The target is large ribosomal subunit protein uL24 from the Terrabacteria group, or possibly one domain of it. Its site is a surface of strands and loops where charged and hydrophobic side chains lie close together.

Target sequence: MMRKIVKGDEVEVIAGRNKGERGTVRKYIVESDRVVIEGVNLVKKHMKQGRARQAGIIEVEAPLHVSNVMLVEPGTDEPTRVGIRKDADGKNERFSKKTGNSIPNPNA

Starting nanobody: QLQLVESGGGLVQAGGSMRLSCAASGSIDDDLVGWHRQAPGKQRELVAAIYDEIPYYDDSVKGRFTISRDNTKNTVYLQMNSLKVEDTAVYYCARNDLVTDLWVYWGQGTQVTVSS

Predicted structure:
């Protein structure tokens, strides 16, 4: 099954606290359909140290649900919905619903 | 299921150095991985963690310990320098599940004993 958003894509957040922010998908979490986006949705994690509360703080990119992002189409730099179609070889490929251009797999 | 295996522990004199390894059975690229320790009769505590290339250190080890990762080997390291007797513990590695915020896939641990 081909995903519409994959590791290495540039995406824009379209809803919530991070709306309008852009970044590269660092990781796709299959179990929850969430993405980790480089530089986006930074949160401070309190790293517990027993009861003493000598917790350290580390900054992480918290995952966002994939429905809250749109692919930024290479070449046009515009957010687009993504479709799946057959290429000339009969293989599935991603395409921009806005422009009709194919969207290359950044991991190919 | 992802498995983490700690190694590299042993006996070392105070002031010495030791390097621990946390080998993963699969990719841990960009995961939040942490080294924890538990001394006898004490609670398990986070010592160091790494997310992407950004480290965190507990104040008790800052400047003495260095956490690093080698994604080509699916391994996270803890270089421990200037070891003190109070560093004596069983050291564990685990991955933080960023969705649930739980530490998971704990290894069996490796004993580090620092003698005076």
């Amino acid at each position: 099954m081909m995903r519409k958003i994959v590791k290495g894509d540039e995406v824009e957040v379209i809803a919530g606290r991070n709306k309008g922010e852009r970044g590269t998908v660092r990781k796709y979490i299959v179990e929850s359909d969430r993405v980790v986006i480089e530089g986006v949705n930074l949160v401070k994690k309190h790293m517990k140290q027993g009861r003493a509360r000598q917790a350290g703080i580390i900054e992480v990119e918290a995952p966002l649900h994939v429905s809250n992002v749109m692919l930024v189409e290479p070449g046009t730099d515009e957010p687009t919905r993504v479709g799946i179609r057959k290429d000339a070889d009969g293989k599935n490929e991603r395409f921009s619903k806005k422009t009709g251009n194919s969207i290359p797999n950044p991991n190919a | 299921q992802l498995q983490l295996v700690e190694s590299g522990g042993g006996l070392v004199q105070a002031g010495g150095s030791m390097r621990l390894s946390c080998a993963a059975s699969g990719s841990i690229d960009d995961d939040l991985v942490g080294w924890h320790r538990q001394a006898p009769g004490k609670q398990r505590e986070l010592v160091a963690a790494i997310y992407d290339e950004i480290p965190y250190y507990d104040d008790s080890v800052k400047g003495r310990f260095t956490i690093s990762r080698d994604n080509t080997k699916n391994t996270v390291y803890l270089q421990m320098n200037s070891l003190k007797v109070e560093d004596t513990a069983v050291y564990y590695c685990a991955r933080n599940d960023l969705v649930t915020d739980l530490w998971v896939y704990w290894g069996q641990g490796t004993q580090v004993t620092v003698s005076s």

Numbering runs sequentially along each chain and follows no antibody scheme. The target's strands supply Arg26, Lys27, Arg34, Lys45 and the stretch from Ile58 to Glu61, while its loops add Met47, Lys48, Gly56 and Pro63. All structures and binding changes here come from a model's assessment of each variant, and none is measured. Each design is compared with its parent, the best design up to that point.

What does p.Pro55Thr, in the binder's CDR2, do?

Result: Predicted binding is improved, and this design becomes the parent. The proline has no stable contact, and the threonine only grazes target Ile58. Neighbouring binder Ile54 now packs against that residue, although binder Tyr56 loses its hydrogen bond to target Gln49. Removing the rigid proline may let the loop settle better.

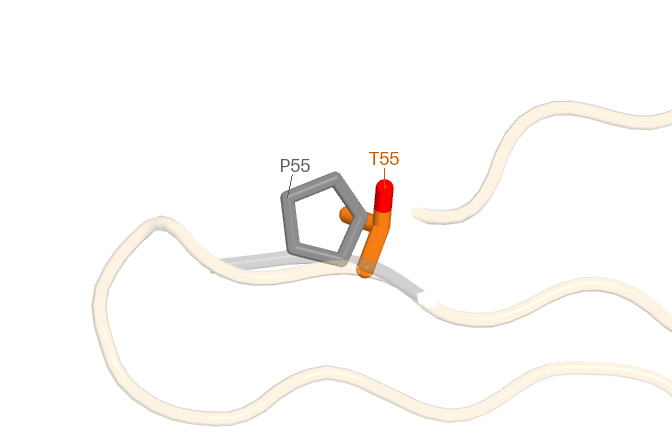
In p.Pro55Thr, the old side chain is gray and the new one orange; target residues, blue in close-ups, are too distant to appear here. These views use one predicted model apiece and draw its polar contacts as dashes; the description keeps to bonds found in a majority of the models.

What follows from exchanging a charge for a ring in CDR1, with p.Asp30Tyr?

Result: The change is predicted to improve binding and is carried forward. Aspartate forms salt bridges with target Lys7 and Arg26; tyrosine gives up both but still lies against Arg26. Binder Asp52 also loses its bridge to that arginine. A ring may suit arginine's flat, charged end better than an exposed ion pair does.

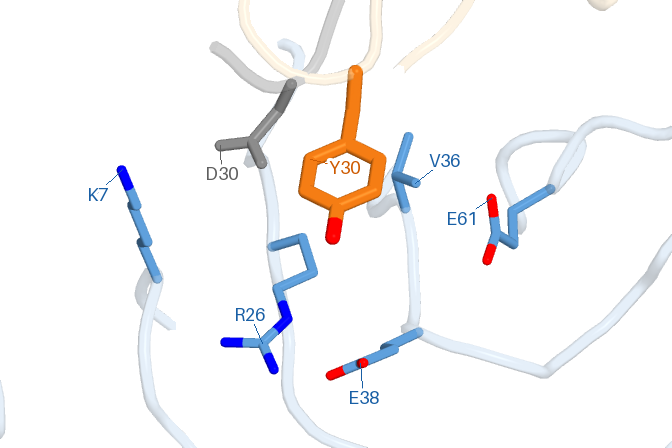
The change p.Asp30Tyr is shown with target Lys7, Arg26, Val36, Glu38 and Glu61.

How do p.Tyr51Leu and p.Tyr56Trp in CDR2 fare alongside p.Asn96Ser and p.Leu98Val in CDR3?

Result: Predicted binding is greatly reduced, so the parent stays. In the parent, binder Tyr51 engages target Val60 and Glu61, binder Tyr56 covers target Met47, Lys48 and Gly56, and binder Leu98 meets target Lys45, Val60 and Pro63. Binder Asn96 has only a marginal contact. The variant cannot be placed reliably, so its contacts are unknown, and no single change can be blamed.

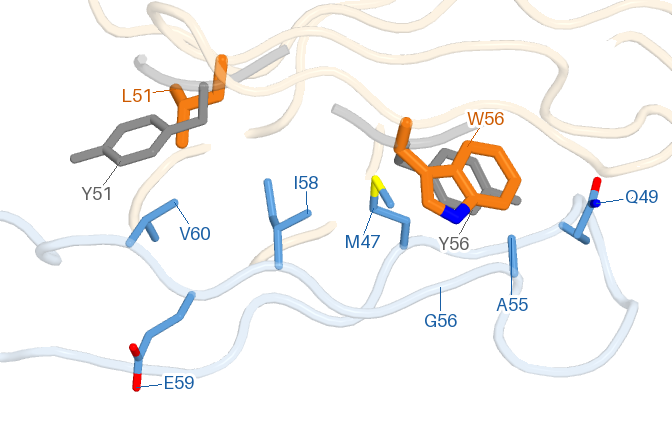
The changes p.Tyr56Trp and p.Tyr51Leu appear with target residues including Met47, Gly56, Ile58 and Val60.

What if CDR3 carries a larger side chain, through p.Leu98Trp?

Result: Predicted binding is essentially unchanged, and leucine is kept. Tryptophan retains target Lys45 and Pro63 while exchanging Val60 for Ala62. Binder Tyr30 gains a hydrogen bond to target Arg26, but binder Val99 and Trp103 lose packing, so gains and losses may cancel.

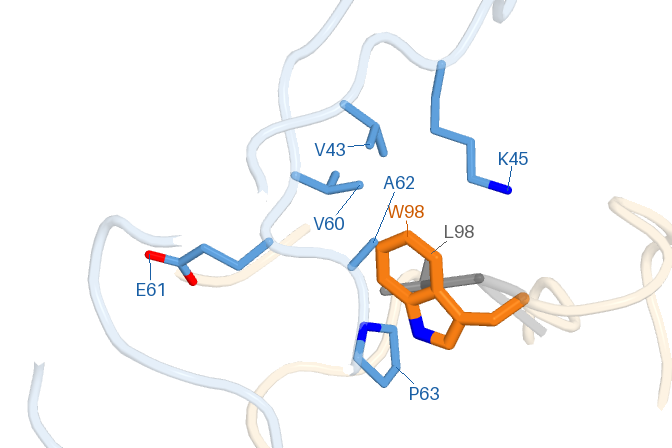
Target Val43, Lys45, Val60, Glu61, Ala62 and Pro63 are drawn around p.Leu98Trp.

How does the interface respond to p.Tyr56Lys in CDR2?

Result: This change is predicted to impair binding and is dropped. Lysine reaches target Ile58 and hydrogen bonds to the Ile57 backbone, but gives up the ring's packing on target Met47, Lys48 and Gly56. The salt bridge from binder Asp59 to target Lys48 also disappears. A thin, positive chain probably covers this loop less well than a ring.

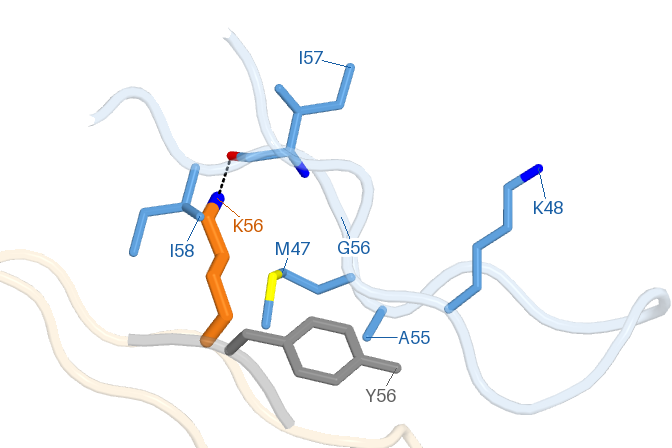
The change p.Tyr56Lys is shown with target Met47, Lys48 and Ala55 through Ile58.

What comes of combining p.Asp29Glu and p.Val33Ile in CDR1, p.Ile54Lys in CDR2 and p.Val99Ile in CDR3?

Result: Predicted binding is greatly improved, and all four changes enter the parent. Binder Lys54 keeps the isoleucine's contact with target Ile58, and also packs against Glu59 and hydrogen bonds to its backbone. Binder Ile99 meets target Arg34 and Pro63 as valine does, while binder Glu29 and Ile33 make no lasting contact. Binder Asp52 regains its bridge to target Arg26. The lysine is a plausible contributor, but this design cannot separate the four.

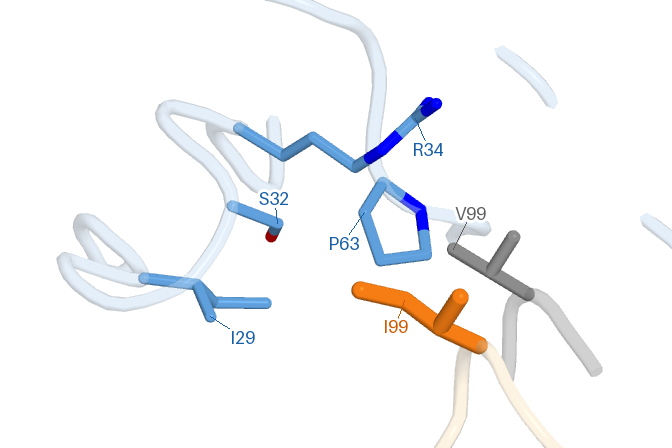
The change p.Val99Ile appears beside target Ile29, Ser32, Arg34 and Pro63.

Where do p.Tyr30Asp, p.Tyr57Gln, p.Ile99Glu and p.Asp101Trp, spread over all three CDRs, lead?

Result: Predicted binding is reduced, and none is kept. Binder Asp30 and Glu99 form salt bridges with target Lys7 and Arg34, respectively. Binder Trp101 replaces a bridge to target Lys45 with packing on Val43, Lys45 and Val60, and binder position 57 loses a faint touch on target Lys48. Binder Tyr51 also loses its hydrogen bond to the target backbone. The new ion pairs apparently fail to cover the losses.

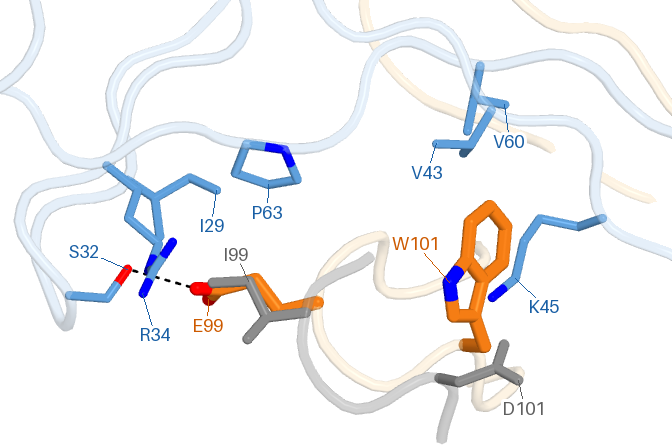
The changes p.Ile99Glu and p.Asp101Trp are shown with target residues including Ser32, Arg34, Lys45 and Val60.

What happens when p.Tyr30Asp comes with p.Lys54Ile in CDR2 and p.Asn96Asp and p.Leu102Glu in CDR3?

Result: The set is predicted to impair binding severely, and the parent stands. It replaces binder Tyr30, which rests on target Arg26, and binder Lys54 and Asn96, which hydrogen bond to target Glu59 and Lys45, respectively. The model finds no dependable arrangement for this complex, leaving no new contacts to interpret.

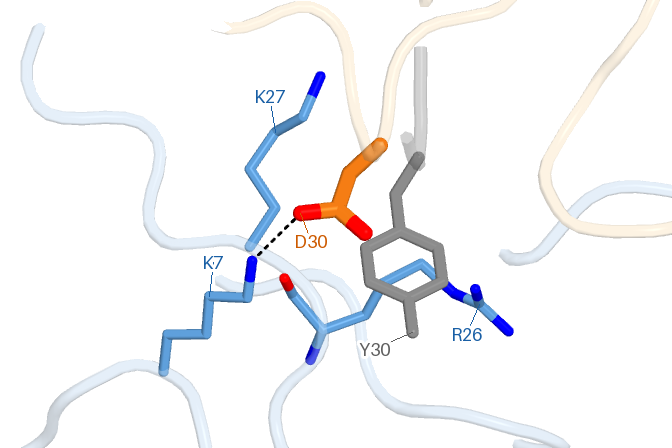
The change p.Tyr30Asp is drawn with target Lys7, Arg26 and Lys27.

What does p.Leu102Glu do by itself?

Result: Predicted binding is about the same, and the change is not adopted. Neither side chain makes a steady contact with the target. The preceding loss therefore probably stems from the other three changes, or from the combination.

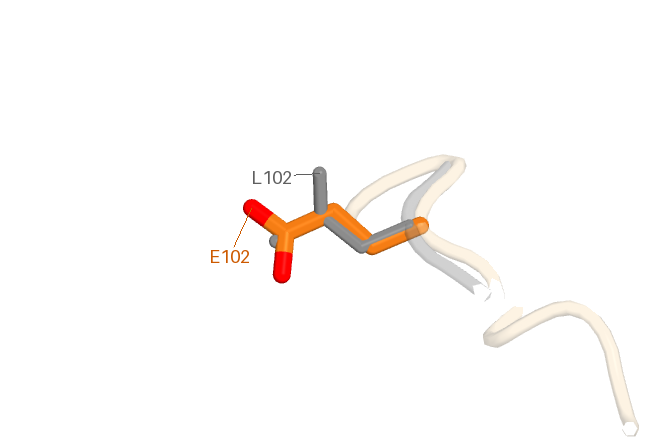
The change p.Leu102Glu is shown with no target residue near enough to draw.

How does a swap from aspartate to tyrosine play out in CDR2, as p.Asp52Tyr?

Result: The design leaves predicted binding roughly unchanged, so aspartate stays. The salt bridge to target Arg26 gives way to a glancing contact with Glu38. Binder Leu32 gains packing while binder Leu98 and Ile99 lose some. This bridge appears dispensable.

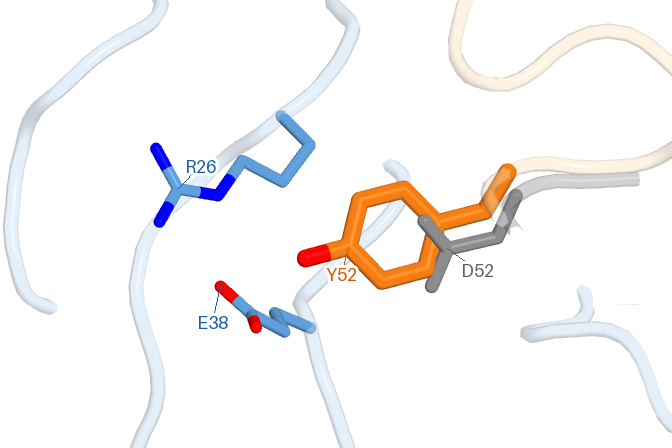
Target Arg26 and Glu38 accompany p.Asp52Tyr.

What is the effect of restoring the original CDR3 valine with p.Ile99Val?

Result: Predicted binding is effectively unchanged, and the parent keeps isoleucine. Valine holds on to target Pro63 but no longer packs against Arg34. This suggests that the earlier gain from four changes owes little to position 99.

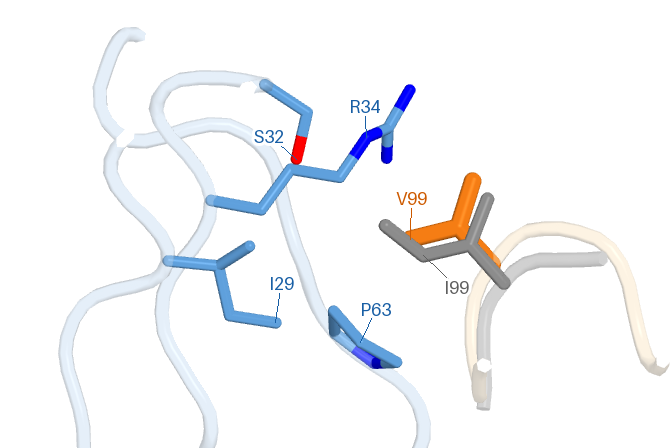
The change p.Ile99Val appears with target Ile29, Ser32, Arg34 and Pro63.

What happens when a small CDR2 residue grows, in p.Ala49Trp?

Result: Predicted binding is sharply reduced, and alanine stays. Alanine just brushes target Met47 and Ile58, whereas tryptophan presses on both, reaches Gly56 and hydrogen bonds to the Ala55 backbone. However, the binder shifts, breaking its Asp31 bridge to target Lys27 and its Tyr51 bond to the backbone of target Glu61. The large ring seems to act as a wedge, gaining local contacts at the expense of the wider fit.

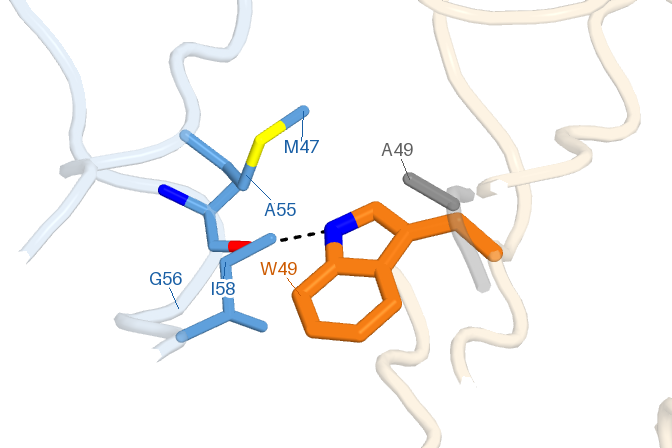
The change p.Ala49Trp is shown with target Met47, Ala55, Gly56 and Ile58.

Does moving a side chain's branch point matter, as in p.Ile99Leu in CDR3?

Result: Predicted binding is nearly unchanged, and the parent is retained. Leucine keeps target Arg34 and lets go of Pro63, the reverse of valine. All three aliphatic residues seem adequate here.

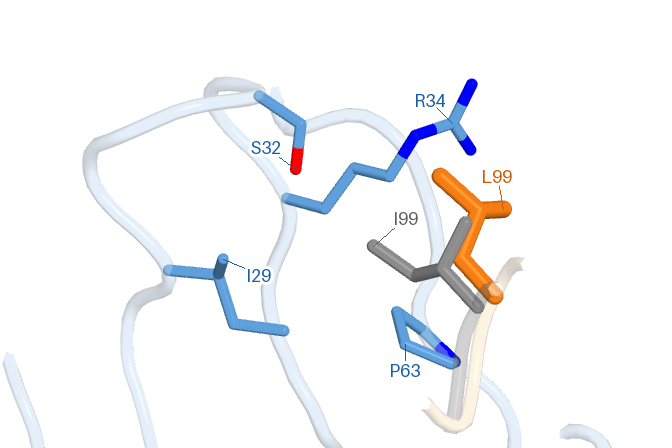
Target Ile29, Ser32, Arg34 and Pro63 are drawn around p.Ile99Leu.

How does CDR2 fare with p.Ala49Ile, p.Tyr51Arg, p.Thr55Arg and p.Tyr56Ile together?

Result: They are predicted to impair binding greatly and are discarded. Binder Arg51 forms a salt bridge with target Glu61 but sits near the like charge of target Arg26. Binder Ile56 retains only target Gly56 from the tyrosine's broad footprint, binder Ile49 meets target Met47, and binder Arg55 has no stable partner. The binder also moves. Crowding, repulsion and lost packing could each contribute.

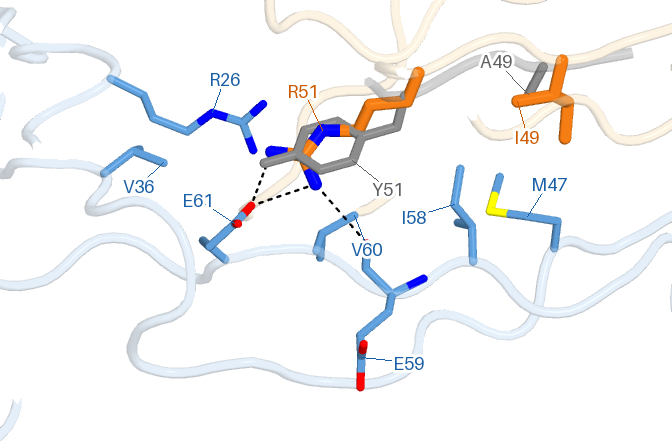
The changes p.Tyr51Arg and p.Ala49Ile appear with target residues including Arg26, Met47, Ile58 and Glu61.

What does p.Tyr30Asp in CDR1 do as the only change?

Result: Predicted binding is strongly reduced, so tyrosine stays. Aspartate still touches target Arg26 and adds salt bridges to it and to Lys7, so the contacts alone do not explain the loss. The outcome agrees with the earlier gain from tyrosine, and this change may have contributed to both combined losses that include it.

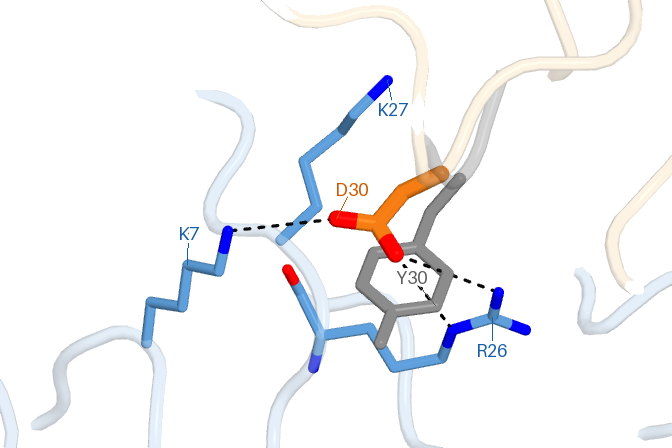
Target Lys7, Arg26 and Lys27 are shown beside p.Tyr30Asp.

What follows from p.Ala49Tyr, p.Tyr51Leu and p.Thr55Val in CDR2, joined by p.Leu98Gly in CDR3?

Result: Predicted binding is reduced, and the parent remains. Binder Tyr49 lies against target Met47, Ala55 and Ile58, and the binder shifts, as in the other designs that enlarge this position. Binder Leu51 and Gly98 only skim the target, and binder Val55 makes no steady contact. The cost cannot be assigned to any one change.

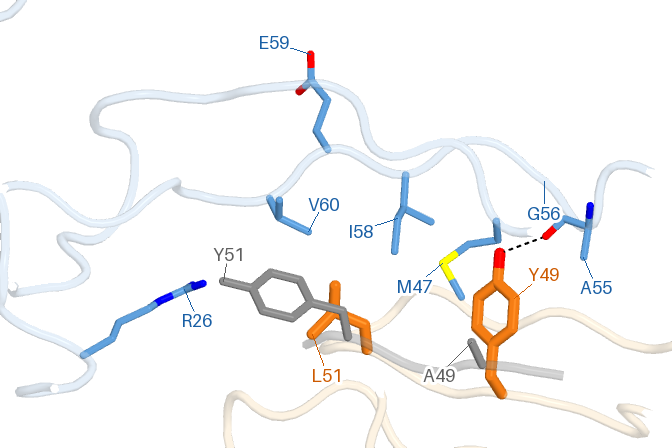
The changes p.Tyr51Leu and p.Ala49Tyr are drawn with target residues including Met47, Ala55, Ile58 and Val60.

What if the CDR1 tyrosine loses its hydroxyl, through p.Tyr30Phe?

Result: Predicted binding is practically unchanged, and tyrosine is kept. Phenylalanine rests against target Arg26 just as tyrosine does. Taken with the aspartate designs, this points to the aromatic ring as the useful feature.

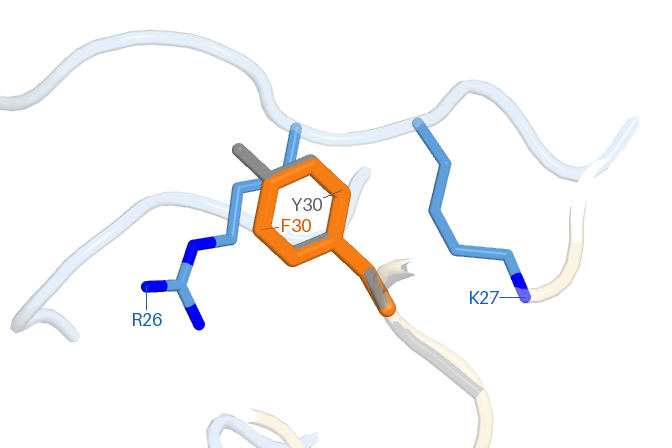
The change p.Tyr30Phe appears with target Arg26 and Lys27.

How does p.Tyr51Leu in CDR2 behave on its own?

Result: It is predicted to impair binding and is not kept. Leucine packs against target Ile58 and Val60 but cannot make tyrosine's hydrogen bonds to the side chain and backbone of target Glu61. Binder Leu98 also loses contact with target Val60. Position 51 appears to need polar bonding as well as packing.

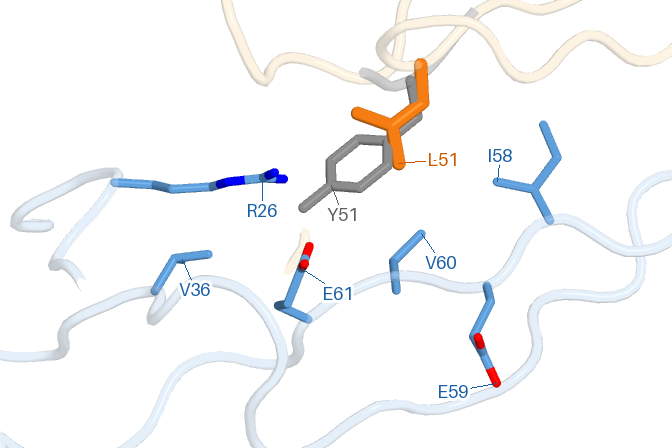
The change p.Tyr51Leu is shown with target Arg26, Val36 and Ile58 through Glu61.

What comes of a shorter, neutral side chain in CDR2, with p.Lys54Thr?

Result: Predicted binding is reduced, and lysine stays. Threonine keeps target Ile58 but loses both the packing and the backbone hydrogen bond at Glu59. This supports a role for the lysine, whose length and positive charge may suit that acidic neighbour.

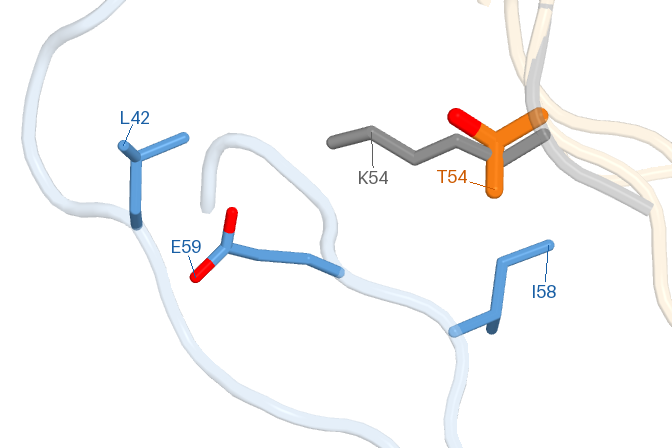
Target Leu42, Ile58 and Glu59 are drawn beside p.Lys54Thr.

The best design overall carries p.Asp29Glu, p.Asp30Tyr, p.Val33Ile, p.Ile54Lys, p.Pro55Thr and p.Val99Ile. Its predicted binding is greatly improved over the start, and its interface is modelled with moderate confidence.

Final sequence: QLQLVESGGGLVQAGGSMRLSCAASGSIEYDLIGWHRQAPGKQRELVAAIYDEKTYYDDSVKGRFTISRDNTKNTVYLQMNSLKVEDTAVYYCARNDLITDLWVYWGQGTQVTVSS

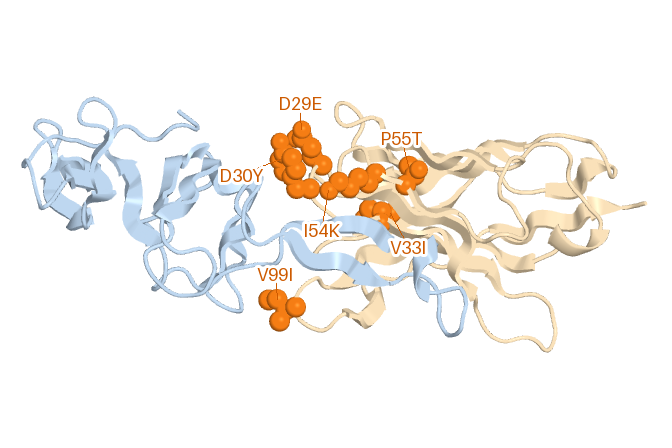
The whole final complex is shown with the target pale blue, the binder pale orange and side chains that differ from the start as orange spheres.

Against this target, the predictions favor an aromatic ring, tyrosine or phenylalanine, at binder position 30 to lie on target Arg26. In CDR2 they favor binder Tyr51 to pack on target Val60 and hydrogen bond to Glu61, binder Lys54 along target Ile58 and Glu59, and binder Tyr56 across target Met47, Lys48 and Gly56. Threonine is preferred to proline at binder position 55, and position 49 appears best left small.

CDR3 looks more tolerant in the predictions: leucine or tryptophan at binder position 98 and valine, isoleucine or leucine at 99 serve about equally around target Pro63 and Arg34. The changes to avoid in the binder are aspartate at 30, bulk at 49, leucine at 51, threonine at 54 and lysine at 56. Although the site is rich in positive charge, extra salt bridges are a poor guide to predicted binding, which favors keeping the aromatic packing and the hydrogen bonds to the target's strand.